The DUF2187 domain-containing protein from Metabacillus poses a problem of mixed chemistry. Lysines, acidic side chains, asparagines and exposed hydrophobic groups share one small surface, and an antibody that covers it takes water away from all of them. What should it offer in return?

The target sequence was: MHKEQPHSVTTVDYKRIDDNKCFVEVKGYDAILGSEFKGVIKFLNGEPFGDIIHPLNSSLSPDCRVFVTTYLITKYNEGEYN

The starting antibody Fv was: VH: EVKLHQSGAELVNPGASVKISCKAPGYTFTRGNMEWVKQRPGHGLEWIGEIRLRNGKTNYNEKFKDKATFTADTSSNTAYMQLSSLTSDDSAVYYCAKKGFRYWGQGTTVTVSS VL: DIELTQSPSSMYASLGERVTITCKASQDIDGDLNWFQQKPGKSPKTLIYHADYLHDGVPSRFSGSGSGQDYSLIISSLEFEDMGIYYCLQIHGSSWTFGGGTKLELK

The two are predicted to dock like this:
Amino acid sequence: MHKEQPHSVTTVDYKRIDDNKCFVEVKGYDAILGSEFKGVIKFLNGEPFGDIIHPLNSSLSPDCRVFVTTYLITKYNEGEYN
Amino acid sequence: EVKLHQSGAELVNPGASVKISCKAPGYTFTRGNMEWVKQRPGHGLEWIGEIRLRNGKTNYNEKFKDKATFTADTSSNTAYMQLSSLTSDDSAVYYCAKKGFRYWGQGTTVTVSS
Amino acid sequence: DIELTQSPSSMYASLGERVTITCKASQDIDGDLNWFQQKPGKSPKTLIYHADYLHDGVPSRFSGSGSGQDYSLIISSLEFEDMGIYYCLQIHGSSWTFGGGTKLELK
Repeated sequence: MHKEQPHSVTTVDYKRIDDNKCFVEVKGYDAILGSEFKGVIKFLNGEPFGDIIHPLNSSLSPDCRVFVTTYLITKYNEGEYN
Repeated sequence: EVKLHQSGAELVNPGASVKISCKAPGYTFTRGNMEWVKQRPGHGLEWIGEIRLRNGKTNYNEKFKDKATFTADTSSNTAYMQLSSLTSDDSAVYYCAKKGFRYWGQGTTVTVSS
Repeated sequence: DIELTQSPSSMYASLGERVTITCKASQDIDGDLNWFQQKPGKSPKTLIYHADYLHDGVPSRFSGSGSGQDYSLIISSLEFEDMGIYYCLQIHGSSWTFGGGTKLELK
């Protein structure tokens, strides 16, 4: 059986703490691993941090990690987490 | 990769003012804050404060609020720090930094003559 | 203000040795801590940001760990080029502070 579901990620919720810091909850699907994921991301000074996007320690496949990181940065820069 | 270029060394008299510039790449200039840091010989690093480049909002370390003034010019992609009423305690190397201190300028040495 | 206490203030280590430098915060800073290396006459160079993220171009022998109040910078196998002064910085509060520095010398 082949799964044809692509990588996906959506924002579940976010909370702005101050001008420099906010938290973003996401959920999604890793098409390479064939599994769902959830995570919480801290944005600090415009950069995202969290276990699921960690360059060395993420449980996501490398392609999915980059996909999620790009999504987060794009949403942040578009003002979606203001 | 963000490269920050600071203005050159300054030799100044006590009581004078000096203005240090920090130029950043234009494509990222208005993102985030420009940070300013002081390092005296034999002392560590001290955070002076920051300016939010999008809107000019400043946040100063209480120790430096009457010493330092930050401005920015988006048309030249340059941030500035002015130090006023200089004393020998102001002799130091001053750095700018961006992206939560991930990128640092090369430093500007200010020497206040005795 | 949040105080950072670095330990040790100076140390000697041999090539190939595992080196650990610690930084203790006066309160929980939720991983809002960076590590820098500074060589004489040079600007600080970022090694680790947000406790355990390796900055681009930094050799993989460098790593960071910790949470809450207690953080460490680790050099898994010391190289000659690793000599210098190491600083931690917290960016958790409204006024940011550096640790006092750790001077690392060969031998």

Numbering runs sequentially along each chain, and residues without a VH or VL label belong to the target. All structures and effects here came from computation, not from experiment. Each round was compared with the current lead, at first the starting Fv, and mutations were kept only if the variant beat it.

We begin with D to Y at VL position 30. The aspartate held K42 through a salt bridge and a backbone hydrogen bond. Predicted affinity was far lower. The variant had no reliable docked structure, but losing a charge partner while adding a bulky ring probably explained the drop.

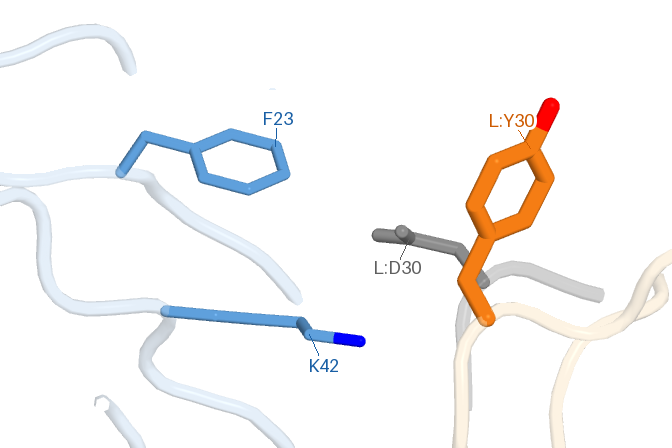
D to Y at VL position 30 beside F23 and K42, with the old side chain gray, the new one orange and target residues blue. Throughout, dashed lines are the polar contacts of just the one model drawn; a bond that most other predictions lack is treated as absent in the text.

Round two paired R to Y at VH position 31, which grazed N77, with D to N at VL position 32, which formed salt bridges with K21 and K42 and lay against L44. The pair badly underperformed in silico, and its placement was uncertain. Neutralizing the aspartate was the likelier cause, although the mutations were not separated.

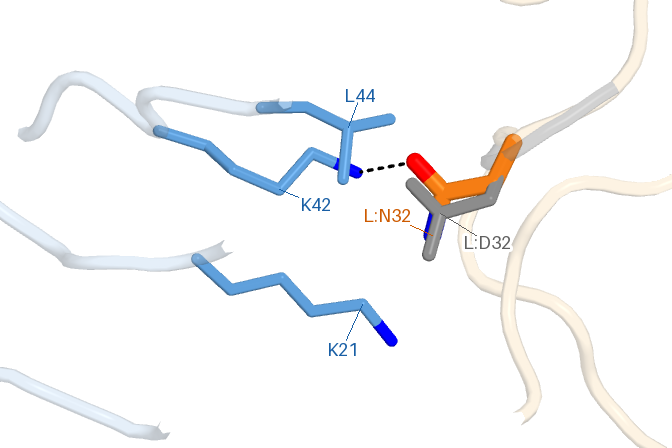
D to N at VL position 32, with K21, K42 and L44.

Round three combined R to K at VH position 52, D to N at VL position 30 and Y to L at VL position 53. The arginine hydrogen-bonded to N20 and the D19 backbone, and the aspartate paired with K42. The tyrosine covered F49, H54 and P55 and hydrogen-bonded to the G50 backbone. This variant was predicted to bind much more weakly. With no trustworthy complex and several sites disturbed, no single mutation could be blamed.

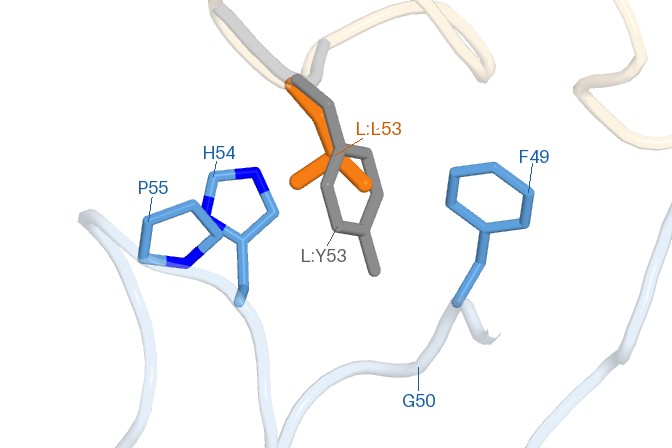
Y to L at VL position 53, overlaid on the earlier pose, with F49, G50, H54 and P55.

Next came R to D at VH position 52, the partner of D19 and N20; K to F at VH position 99, salt-bridged to E47; and W to L at VL position 96, which brushed N20 and N45. Together they were expected to hurt. VH D52 put negative charge beside D19, VH F99 touched E47 without compensating its charge, and VL L96 made no lasting contact. Poorer charge matching was a plausible reason.

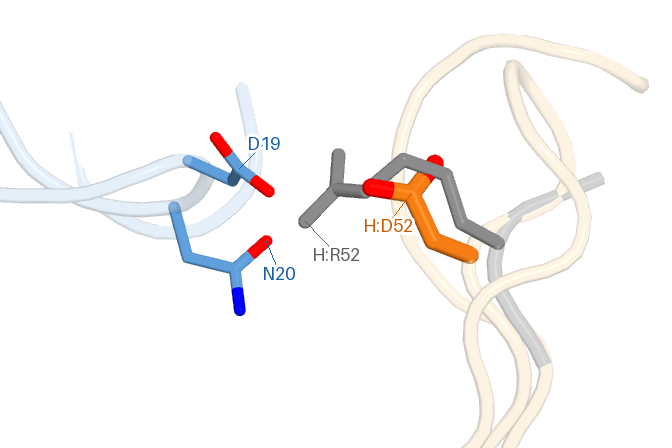
R to D at VH position 52, with D19 and N20.

Round five tried Y to W at VL position 53, the ring over F49, H54 and P55. Predicted affinity was essentially unchanged. Tryptophan spread onto G50 and I53, and VL H92 gained a hydrogen bond to K21, but the hydrogen bond to G50 disappeared. The gains and the loss may have cancelled.

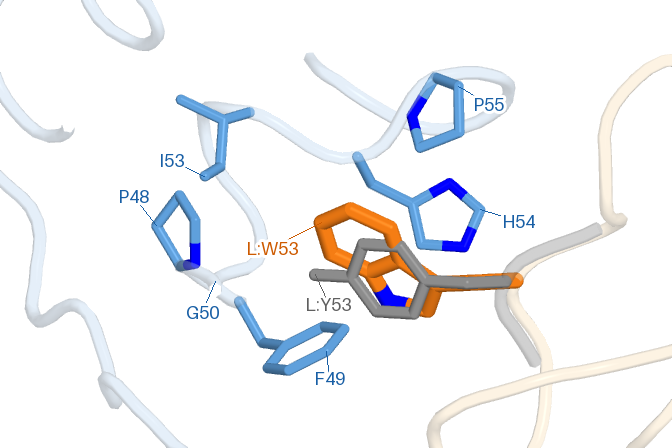
Y to W at VL position 53, with F49, G50, I53, H54 and P55.

In round six, D to W at VL position 32 replaced the carboxylate shared by K21 and K42. The Fv was predicted to bind far worse and found no convincing pose. Both a small amide and a large ring had now appeared here in much weaker models, suggesting that the charge mattered.

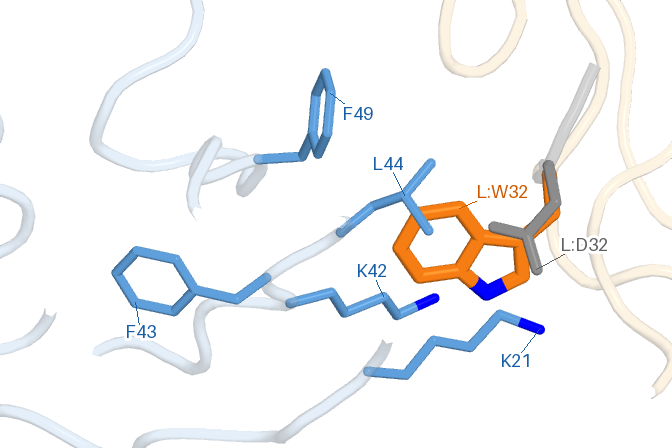
D to W at VL position 32, with K21, K42 and L44.

What about R to I at VH position 102, which formed a salt bridge with E47? The variant performed about as well as the current lead in silico. Isoleucine hardly reached E47, while VH R52 gained a salt bridge with D19, perhaps offsetting the loss.

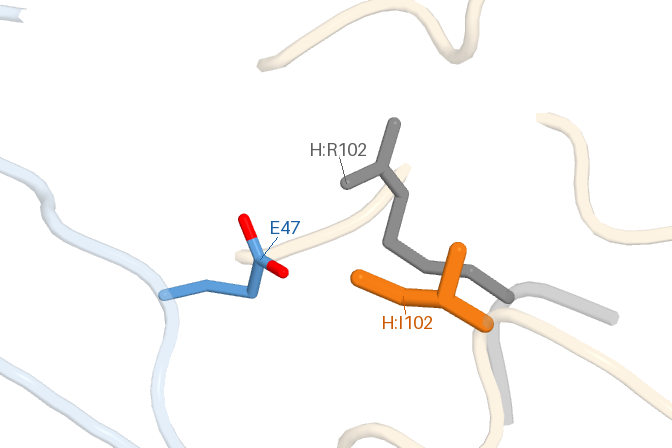
R to I at VH position 102, with E47.

Round eight made D to G at VL position 30, removing the side chain paired with K42. Predicted affinity was lower. The backbone hydrogen bond survived without the salt bridge, so the carboxylate itself seemed to contribute. Glycine cost less than tyrosine had, possibly because it added no bulk.

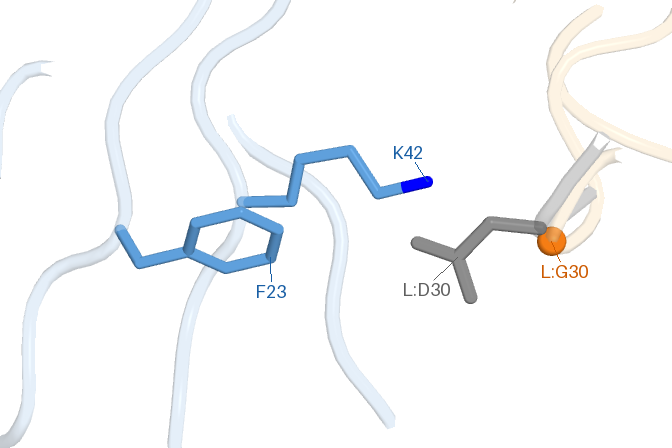
D to G at VL position 30, with F23 and K42.

Round nine combined Y to V at VL position 49, a framework residue resting on F49, with Y to H at VL position 53, which covered F49, H54 and P55. This was expected to hurt greatly. No dependable complex emerged, but shrinking both side chains probably left F49 poorly covered.

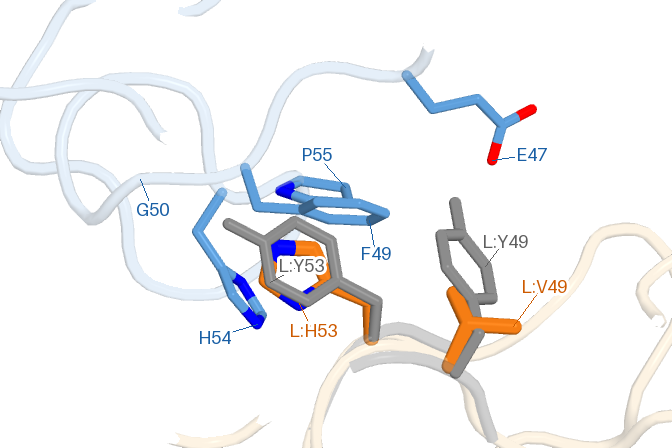
Y to H at VL position 53 and Y to V at VL position 49, overlaid on the earlier pose, with F49, H54 and P55.

Round ten introduced G to N at VH position 100 in CDR-H3, where glycine only skimmed N45. The variant was predicted to bind more tightly and became the current lead. Asparagine rested against L44 and hydrogen-bonded to its backbone, to N45 and to E47. An amide both donates and accepts hydrogen bonds, which likely suited this polar gap.

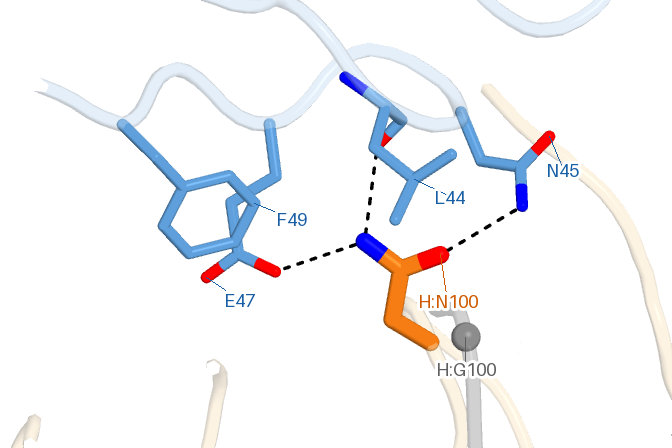
G to N at VH position 100, with L44, N45 and E47.

Then came N to Q at VH position 33, which in this lead lightly touched N20 and N45. The mutation was expected to make little difference. Glutamine hydrogen-bonded to both and packed against N45, so the contacts did not explain the flat result.

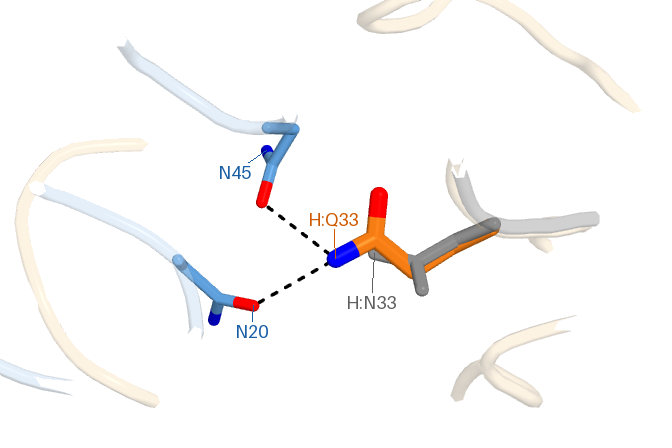
N to Q at VH position 33, with N20 and N45.

Round twelve joined Y to W at VL position 53, over the F49 patch, with G to S at VL position 93, which had no stable contact. The pair underperformed in silico. Tryptophan again reached G50 and I53, serine stayed off the target, and VL W96 settled against N45. However, VH N100 lost its hydrogen bond to E47, which may have been the cost.

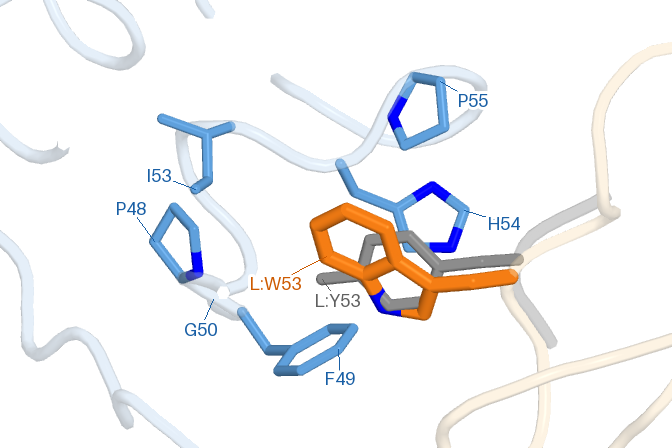
Y to W at VL position 53, with F49, G50, I53, H54 and P55.

Round thirteen combined F to T at VH position 101 and G to S at VL position 93, neither in steady contact, with W to Y at VL position 96, which grazed N20. Predicted affinity was higher, and all three were carried forward. Only VL Y96 engaged the target, hydrogen-bonding to N45. Its hydroxyl was a plausible source of the gain, though it was never tested alone.

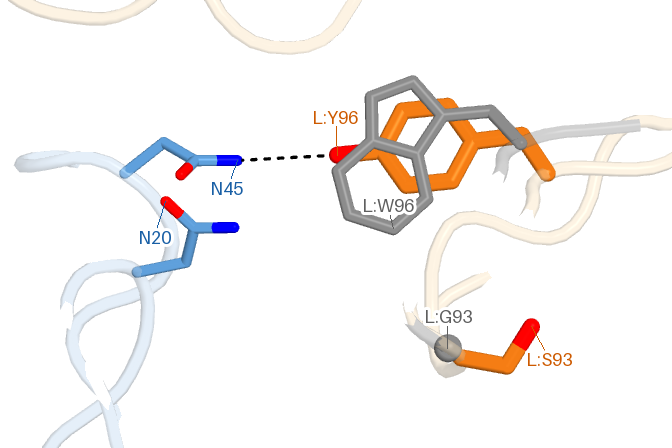
W to Y at VL position 96 and G to S at VL position 93, with N20 and N45.

Round fourteen made Y to R at VL position 53, over F49 and G50, and Y to H at VL position 96, the partner of N45. The result was predicted to bind much more weakly. Arginine held H54 and P55 but left F49 and G50, while histidine lost N45. New hydrogen bonds from VL H92 to K21 apparently could not compensate.

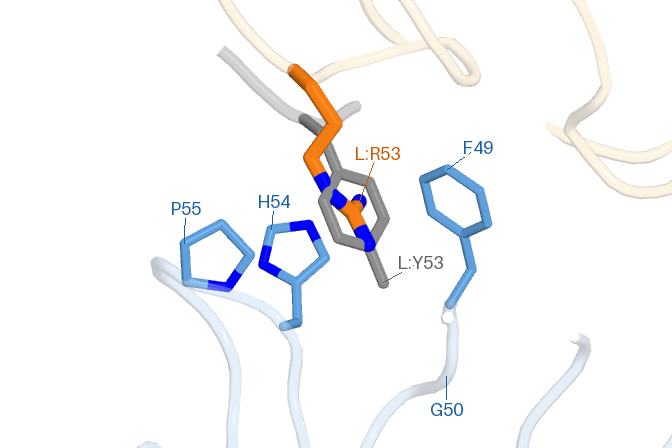
Y to R at VL position 53, with F49, G50, H54 and P55.

Round fifteen paired T to S at VH position 28, which made no lasting contact, with Y to W at VL position 53, on F49, H54 and P55. This variant outperformed the current lead in silico and replaced it. Serine remained out of contact, while tryptophan traded the G50 hydrogen bond for packing on I53. Broader coverage may have helped, but given its earlier showings, any benefit seemed to depend on the accompanying mutations.

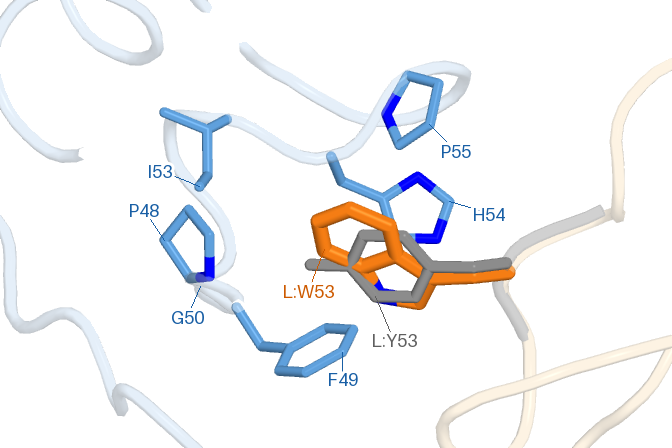
Y to W at VL position 53, with F49, I53, H54 and P55.

Round sixteen tested R to N at VH position 102, still salt-bridged to E47. Predicted affinity was far lower. Asparagine lost touch with the target, and although VL W53 reached G50, other contacts lapsed: VH N33 with N45, VH R52 packing with D19, and VH K99 with E47. Isoleucine had been tolerated in an earlier lead, so this wider loosening may have mattered more than the missing charge alone.

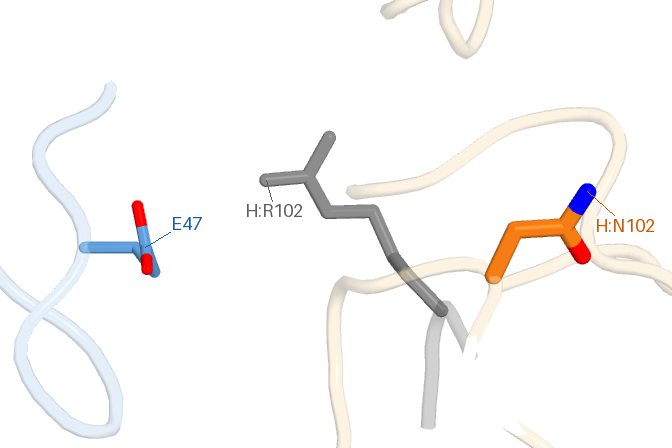
R to N at VH position 102, with E47.

The best design was therefore that of round fifteen, predicted to bind far better than the start, with a confidently modelled interface. It carried VH S28, N100 and T101 and VL W53, S93 and Y96.

Its sequence was: VH: EVKLHQSGAELVNPGASVKISCKAPGYSFTRGNMEWVKQRPGHGLEWIGEIRLRNGKTNYNEKFKDKATFTADTSSNTAYMQLSSLTSDDSAVYYCAKKNTRYWGQGTTVTVSS VL: DIELTQSPSSMYASLGERVTITCKASQDIDGDLNWFQQKPGKSPKTLIYHADWLHDGVPSRFSGSGSGQDYSLIISSLEFEDMGIYYCLQIHSSSYTFGGGTKLELK

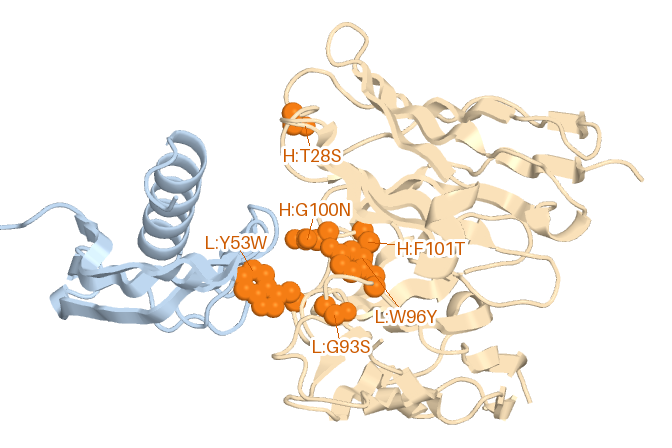
The final complex, with the target pale blue, the binder pale orange and the changed side chains as orange spheres.

So what does this target want? The predictions favored carboxylates at VL positions 30 and 32 facing K21 and K42, and basic residues at VH positions 52, 57, 99 and 102 facing D19 and E47. They favored aromatic cover over F49, with tyrosine at VL position 49 and tyrosine or, in a suitable background, tryptophan at VL position 53. Around N45 they favored neutral hydrogen-bonding groups, most clearly asparagine at VH position 100 and probably tyrosine at VL position 96. They argued against neutralizing those VL aspartates, placing an acid beside D19, or shrinking the rings over F49, and against assuming that an extra contact always means an improvement.